Client: What is the target, and where does the binder sit?

Consultant: It is a choline/ethanolamine kinase from Strongyloidea, possibly just one domain. The site is a leucine-rich helical surface with polar edges, plus the N-terminal loop. All structures and binding effects here are computational predictions, not measurements.

Client: Here is the target: MCCRAHEIANNLDEYGMTYGLPTPPYYDTNIEKMEDEDLARRFCSAYLDQLYKDHDTPEKLKTQFLTGNREKDLKKLMAEGRRYLALPHLLWGLWNLLCDQDLGMVEGLDFLTHAKDRLIMYFRFKSNMYKY

And the starting 78-residue minibinder: MSISKEVAEFLKIMIEILARIVERLKDPNDEIKKDFKELKAKFIALMKSDDPDDDDVKKVLDLFEKIIKKLVKELSRR

Folding the sequences together gives this model.
């Protein structure tokens, strides 16, 4: 993962994923959690705290993206994560398709069902990329 | 950051994964292979553009999505 937006979006999506369940398909999904504003705020707030820590002072934070105003910066991170929610679903959907070709169904993992679910979620969220 | 840059960076990775999937299809699907060849050509053209806009990126994504839908259907028949 090569950028901030994807990193944030992937973490937000993962709030809606529960793995390691005992029965097929061995996972559960919750789209509402992927869109949950409080969960997004918690992640982005912690992410922003780390960015501020890495830069020492507000002047070092003043980049084209970060303004140094916490509330504005937090809203920007949350909007960026929401805009790109679809991309991690596409990436991991494709990865699961490849795994299904290589391994088929194995105990505790249903790659094809997982791939289909991630791709459905890609199509569910893709319009977010075009709203800004 | 514009959608064009973010999506373009991920398109490269995703096209590489898709290439591996298409290469491994047991029953070659000429339609999927033809669409994938077109996708690669459109992606190369996108990367050569000095100023690609969001519509240009969307057109590449639309073809990608078309291939994915066909691919999922092909893999589900097994």
């Amino acid at each position: 993962m090569c950028c901030r937006a994807h990193e944030i979006a992937n973490n937000l999506d993962e709030y809606g994923m529960t793995y390691g369940l005992p029965t097929p398909p061995y996972y559960d999904t919750n789209i509402e959690k992927m869109e949950d504003e409080d969960l997004a705020r918690r992640f982005c707030s912690a992410y922003l705290d780390q960015l501020y820590k890495d830069h020492d002072t507000p002047e070092k934070l003043k980049t084209q993206f970060l303004t140094g105003n916490r509330e504005k910066d937090l809203k920007k991170l949350m909007a960026e994560g929401r805009r790109y929610l679809a991309l991690p679903h596409l990436l991991w959907g494709l990865w699961n398709l490849l795994c299904d070709q290589d391994l088929g169904m194995v105990e505790g993992l249903d790659f094809l069902t997982h791939a289909k679910d991630r791709l459905i979620m890609y199509f569910r969220f893709k319009s977010n990329m075009y709203k800004y | 950051m514009s959608i064009s840059k973010e999506v373009a960076e991920f398109l490269k990775i995703m096209i590489e994964i898709l290439a591996r999937i298409v290469e491994r299809l047991k029953d070659p699907n000429d339609e999927i292979k033809k669409d994938f060849k077109e996708l690669k050509a459109k992606f190369i053209a996108l990367m050569k553009s000095d100023d690609p806009d969001d519509d240009d990126v969307k057109k590449v994504l639309d073809l990608f999505e078309k291939i994915i839908k066909k691919l999922v259907k092909e893999l589900s028949r097994r």

What does I3R+R20K+L25Y do in the first round?

Consultant: Binder I3 rests on target M129 and Y130, R20 meets target L98, and L25 grazes target Q101. The mutations are predicted to be neutral, so the parent sequence stays. R3 hydrogen-bonds to the backbone of target Y132, but repulsion from target R83 may cancel that gain.

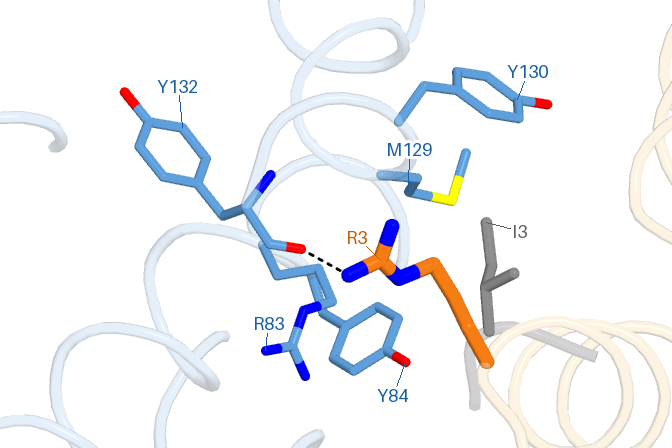
I3R near target R83, M129 and Y132, with the old side chain gray, the new orange and target residues blue. Here and below, any dashes link polar atoms that lie close in one sampled model; a bond that most other predictions lack is treated as absent in the text.

Client: And F10L+I17V?

Consultant: F10 covers target M1, C3, H6 and L87; I17 touches target L94 and W95. The design ranks about the same and is set aside. Leucine retains H6 and L87, and valine keeps both partners, perhaps the contacts that matter most.

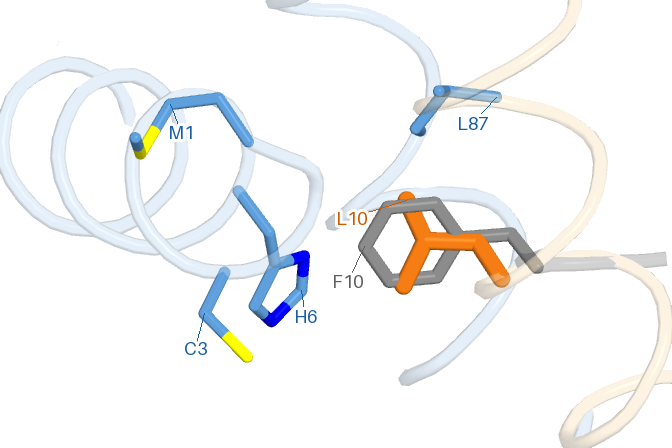
F10L with target M1, C3, H6 and L87.

Client: What about R20V+K58S?

Consultant: R20 lies against target L98, K58 against target Y130. Predicted binding is essentially unchanged, as is the parent. Valine still reaches L98 and serine hydrogen-bonds to Y130, so neither positive charge seems essential.

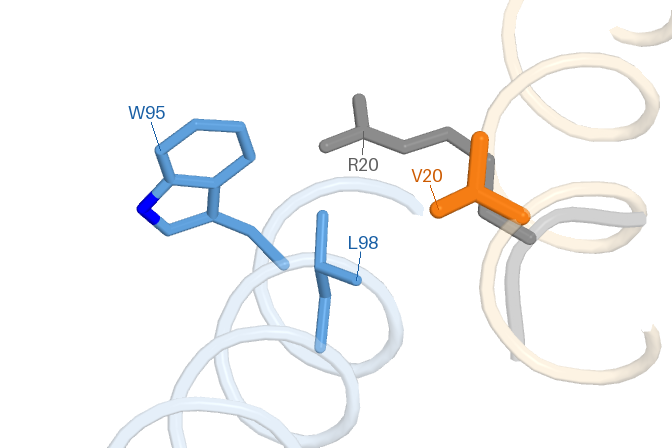
R20V beside target W95 and L98.

Client: Next, R24K+E65R?

Consultant: R24 touches target L98 and forms a salt bridge with target D102. E65 pairs with target K126, hydrogen-bonds to Y122 and contacts F123. This ranks far worse and is dropped. No reliable binding arrangement emerges. Placing arginine opposite K126 is a plausible cause, though R24K may contribute.

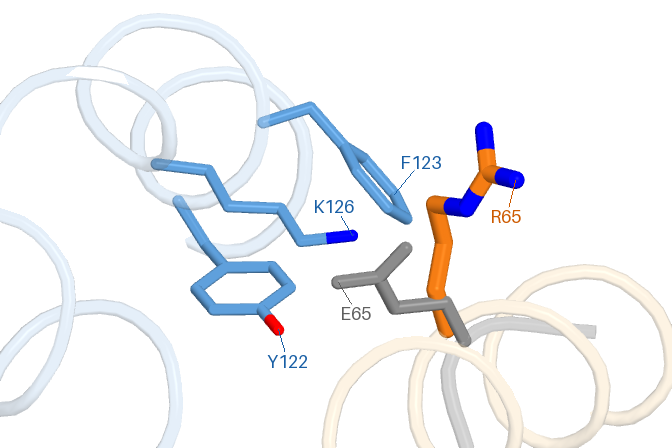
E65R with target Y122, F123 and K126.

Client: How does S2A+V7T fare?

Consultant: S2 only brushes target Y84, and V7 target M129. Predicted binding is weaker, so both are discarded. Alanine has no stable partner, threonine skims Y84, and binder I3 loses target Y130. Such small shifts leave the decline largely unexplained.

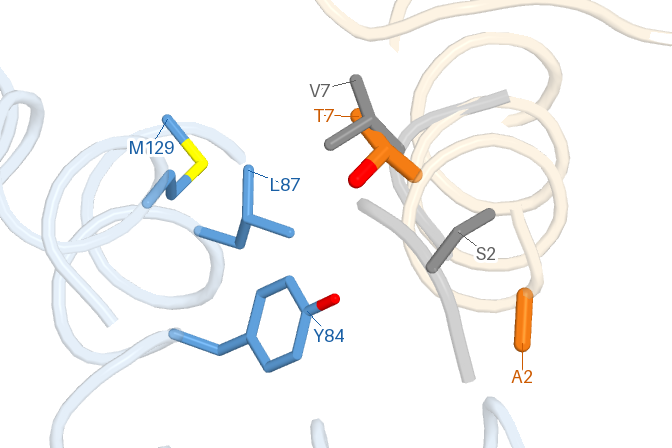
S2A+V7T near target Y84, L87 and M129.

Client: And M14F+I17Y+K69V?

Consultant: M14 sits on target L90, L91 and L94, I17 on L94 and W95, and K69 on F123. The combination is predicted to be neutral and is not kept. F14 adds target L87 and Y17 adds L91 and L98, so the surface apparently accommodates rings without necessarily rewarding them.

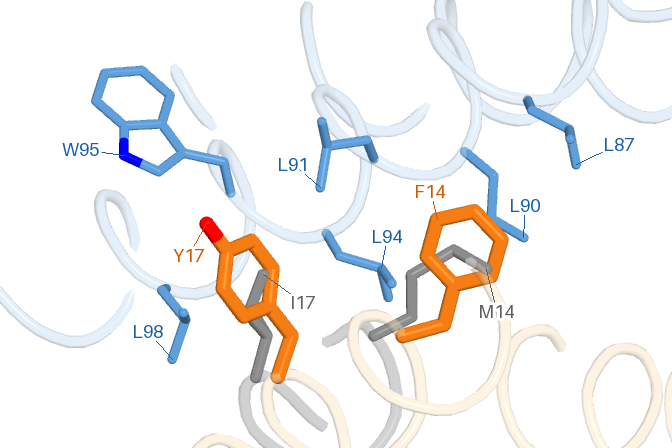
M14F+I17Y against target L87, L91, L94, W95 and L98.

Client: What happens with E6Q+V7I+K69I?

Consultant: E6 contacts target C3 and Y84, V7 grazes M129, and K69 leans on F123. This ranks better and becomes the parent sequence. Q6 retains target Y84, I7 settles onto M129, and I69 keeps F123. Binder D62 also gains a salt bridge with target K126. Fuller nonpolar packing may help, but no mutation can be credited alone.

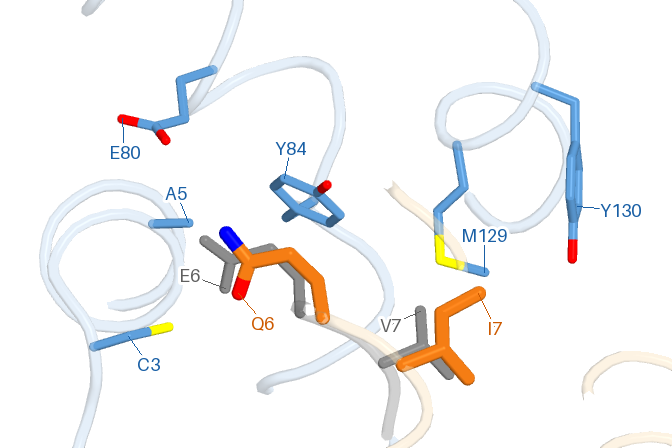
E6Q+V7I near target C3, Y84 and M129.

Client: On that parent, Q6M+D62A+E65Q?

Consultant: Q6 touches target Y84, while D62 and E65 both pair with target K126. The ranking holds level, and the parent stays. M6 adds target C2 and A5, A62 loses contact, and Q65 hydrogen-bonds to target Y122 and K126. Neutral hydrogen bonding may substitute for the salt bridges.

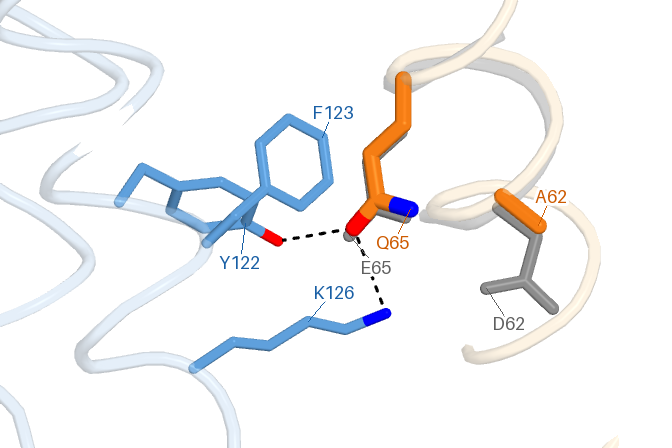
D62A+E65Q with target Y122, F123 and K126.

Client: And I3Q+M14W?

Consultant: In this parent, I3 touches target R83, and M14 target L90 and L94. Predicted binding is stronger, and both mutations carry forward. Q3 hydrogen-bonds to target R83 and the M129 backbone, while W14 spans target L87, L90, L91 and L94. A polar residue at the rim and a broad ring over the leucines could each contribute.

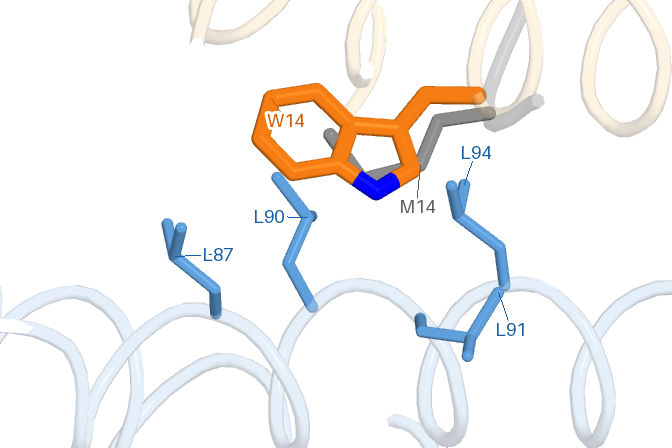
M14W over target L87, L90, L91 and L94.

Client: What about W14Y+L75H?

Consultant: W14 covers that leucine patch, and L75 touches target L112. The pair is predicted to be deleterious and is dropped. Y14 keeps the patch and hydrogen-bonds to target H6 and the L87 backbone; H75 shifts to target L97, D100 and Q101. The new polar contacts may not repay the cost of shedding water.

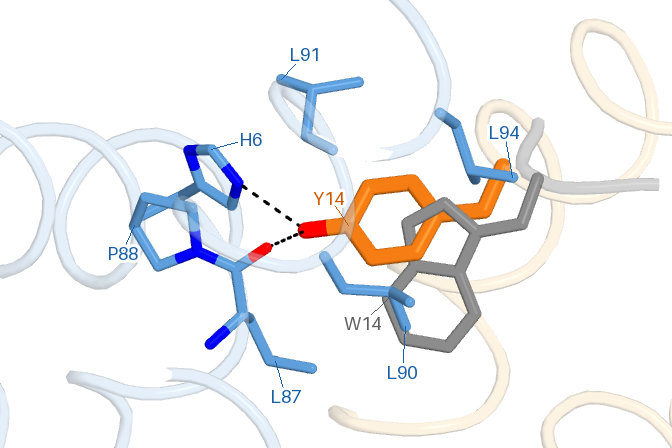
W14Y with target H6, L87, L90, L91 and L94.

Client: Next, I13V+W14I?

Consultant: I13 touches target M1, and W14 the leucines. Predicted binding is much weaker, so the parent stands. V13 loses M1, and I14 reaches only target L90 and L91. Both side chains shrink, probably leaving the hydrophobic surface poorly covered.

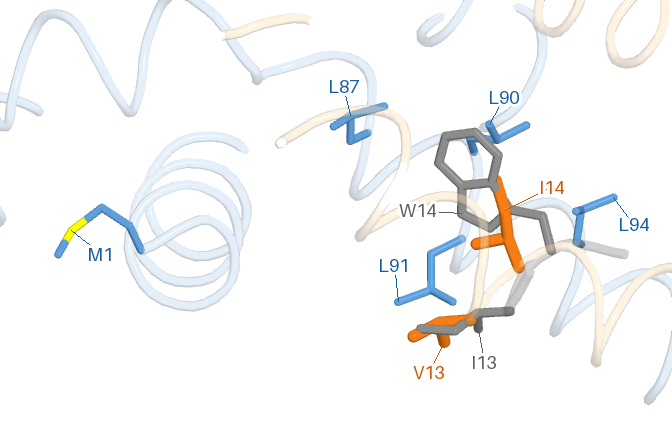
I13V+W14I near target M1, L87, L90, L91 and L94.

Client: And W14F+S76Y?

Consultant: W14 lies on the same patch, while S76 hydrogen-bonds to target K116. This ranks far worse and is discarded. F14 keeps the leucines and Y76 the hydrogen bond, so their contacts do not explain the drop. Phenylalanine was tolerated earlier, but in place of methionine; losing tryptophan or adding bulk at 76 could be responsible.

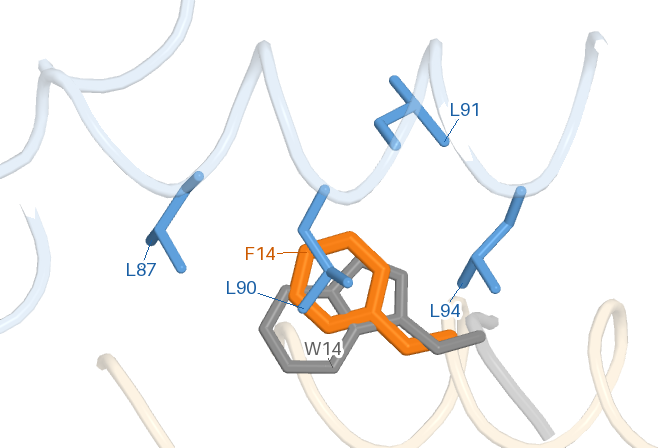
W14F against target L87, L90, L91 and L94.

Client: How about F10Y+E65Y?

Consultant: F10 contacts target M1, C3, H6 and L87; E65 engages target Y122, F123 and K126. The design ranks worse, leaving the parent in place. Y10 hydrogen-bonds to the backbone of target C2 but loses M1 and C3. Y65 keeps its neighbours without the salt bridge. Earlier variants tolerated similar losses, so accommodating the tyrosines may be the difficulty.

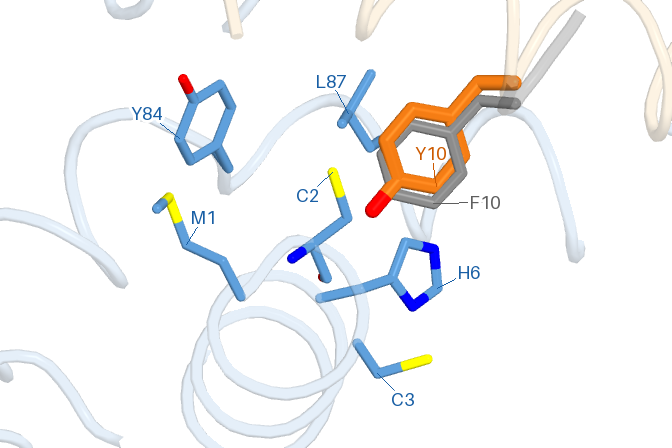
F10Y with target M1, C2, C3, H6 and L87.

Client: And Q6D+R20N?

Consultant: Q6 hydrogen-bonds to target Y84, and R20 touches target L98. The predicted effect is neutral, and neither is adopted. Both replacements preserve those contacts, suggesting permissive positions.

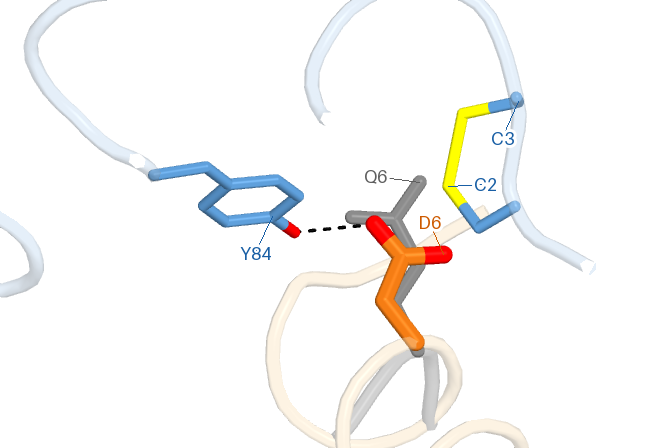
Q6D near target C2, C3 and Y84.

Client: What does Q3M+R24N+V72E do?

Consultant: Q3 hydrogen-bonds to target R83 and M129, R24 pairs with target D102, and V72 touches target L97 and K116. Predicted binding is weaker, so these are dropped. M3 packs without hydrogen bonds, N24 loses the salt bridge, and E72 loses L97. Any of these losses could matter.

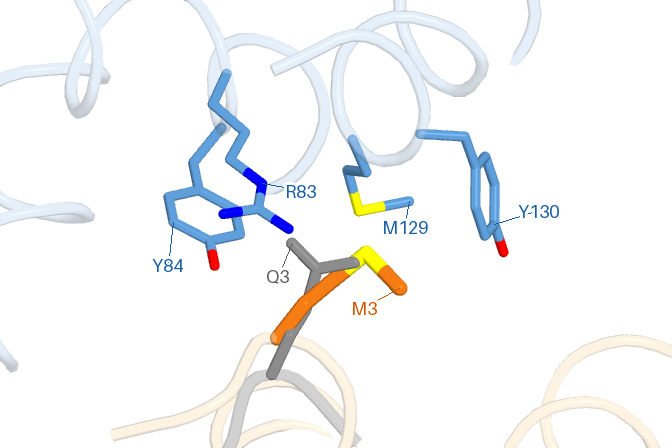
Q3M with target R83, Y84, M129 and Y130.

Client: And E9F+D27N+E74I?

Consultant: E9 skims target M1; D27 and E74 have no lasting partners. This ranks level with the parent, which stays. F9 reaches target C2, binder I13 loses target M1, and the other mutations remain out of contact, probably too peripheral to matter.

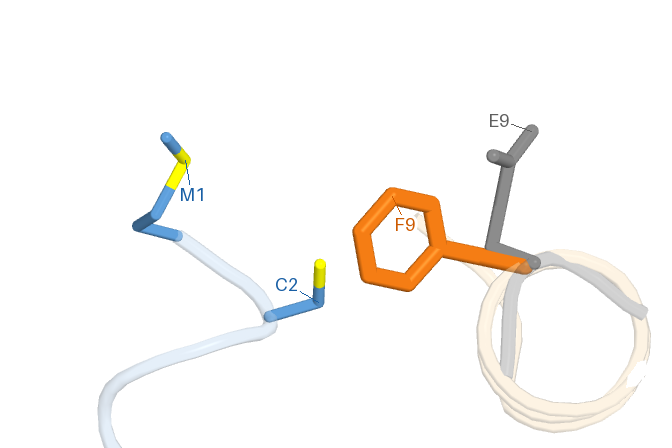
E9F beside target M1 and C2.

Client: What about Q3R+F10Y+I17P?

Consultant: Q3 hydrogen-bonds to target R83 and M129, F10 sits around target H6 and L87, and I17 meets target L94 and W95. The set is predicted to be strongly deleterious and is discarded. R3 brings like charge near R83, Y10 hydrogen-bonds to H6 and the L87 backbone, and P17 hardly reaches L94. Proline likely disrupts the binder's first helix, though its effect is not isolated.

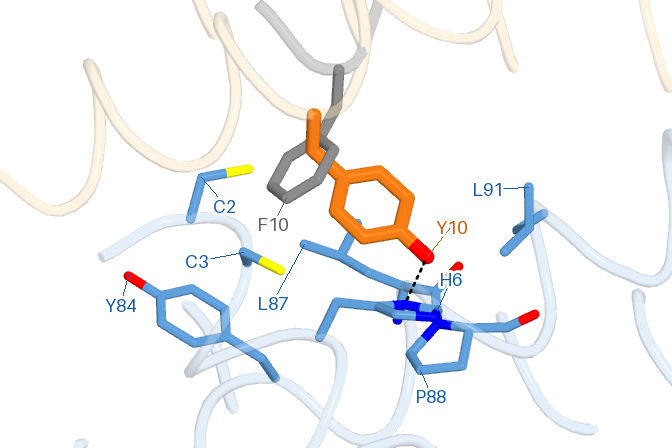
F10Y near target C2, H6, L87 and L91.

Client: Which design comes out best overall?

Consultant: The one carrying I3Q+E6Q+V7I+M14W+K69I. It ranks far better than the start, with a confidently predicted interface.

Its sequence is: MSQSKQIAEFLKIWIEILARIVERLKDPNDEIKKDFKELKAKFIALMKSDDPDDDDVKKVLDLFEKIIIKLVKELSRR

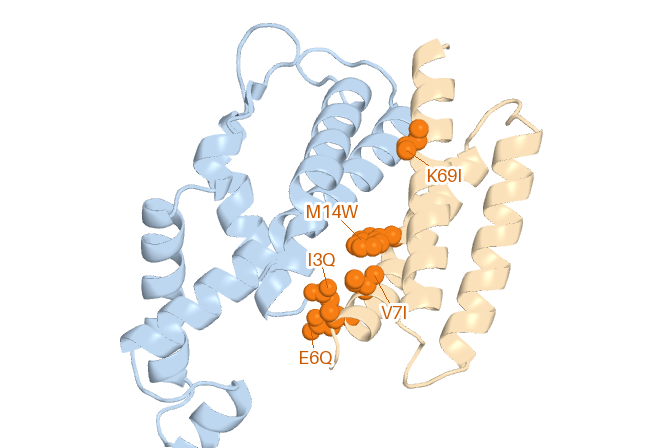
The final complex, with the target pale blue, the binder pale orange and side chains that differ from the start as orange spheres.

Client: So what does this target want from a binder?

Consultant: The predictions favor a hydrophobic centre built from the binder's first and third helices. W14 covers the target's leucine patch, flanked by binder F10, I17, I21, F64 and I68. Binder I7 meets target M129, I69 meets F123, and V72 meets L97.

At the edges, they favor matched polar groups: binder Q3 for target R83 and the M129 backbone, R24 for target D102, glutamate or glutamine at 65 for target Y122 and K126, and S76 for target K116. Binder positions 6 and 20 look flexible.

Because mutations came in groups, the warnings are inferences: avoid replacing W14 with smaller residues, positive charge facing target K126, proline within the first helix, and tyrosine at binder positions 10, 65 or 76.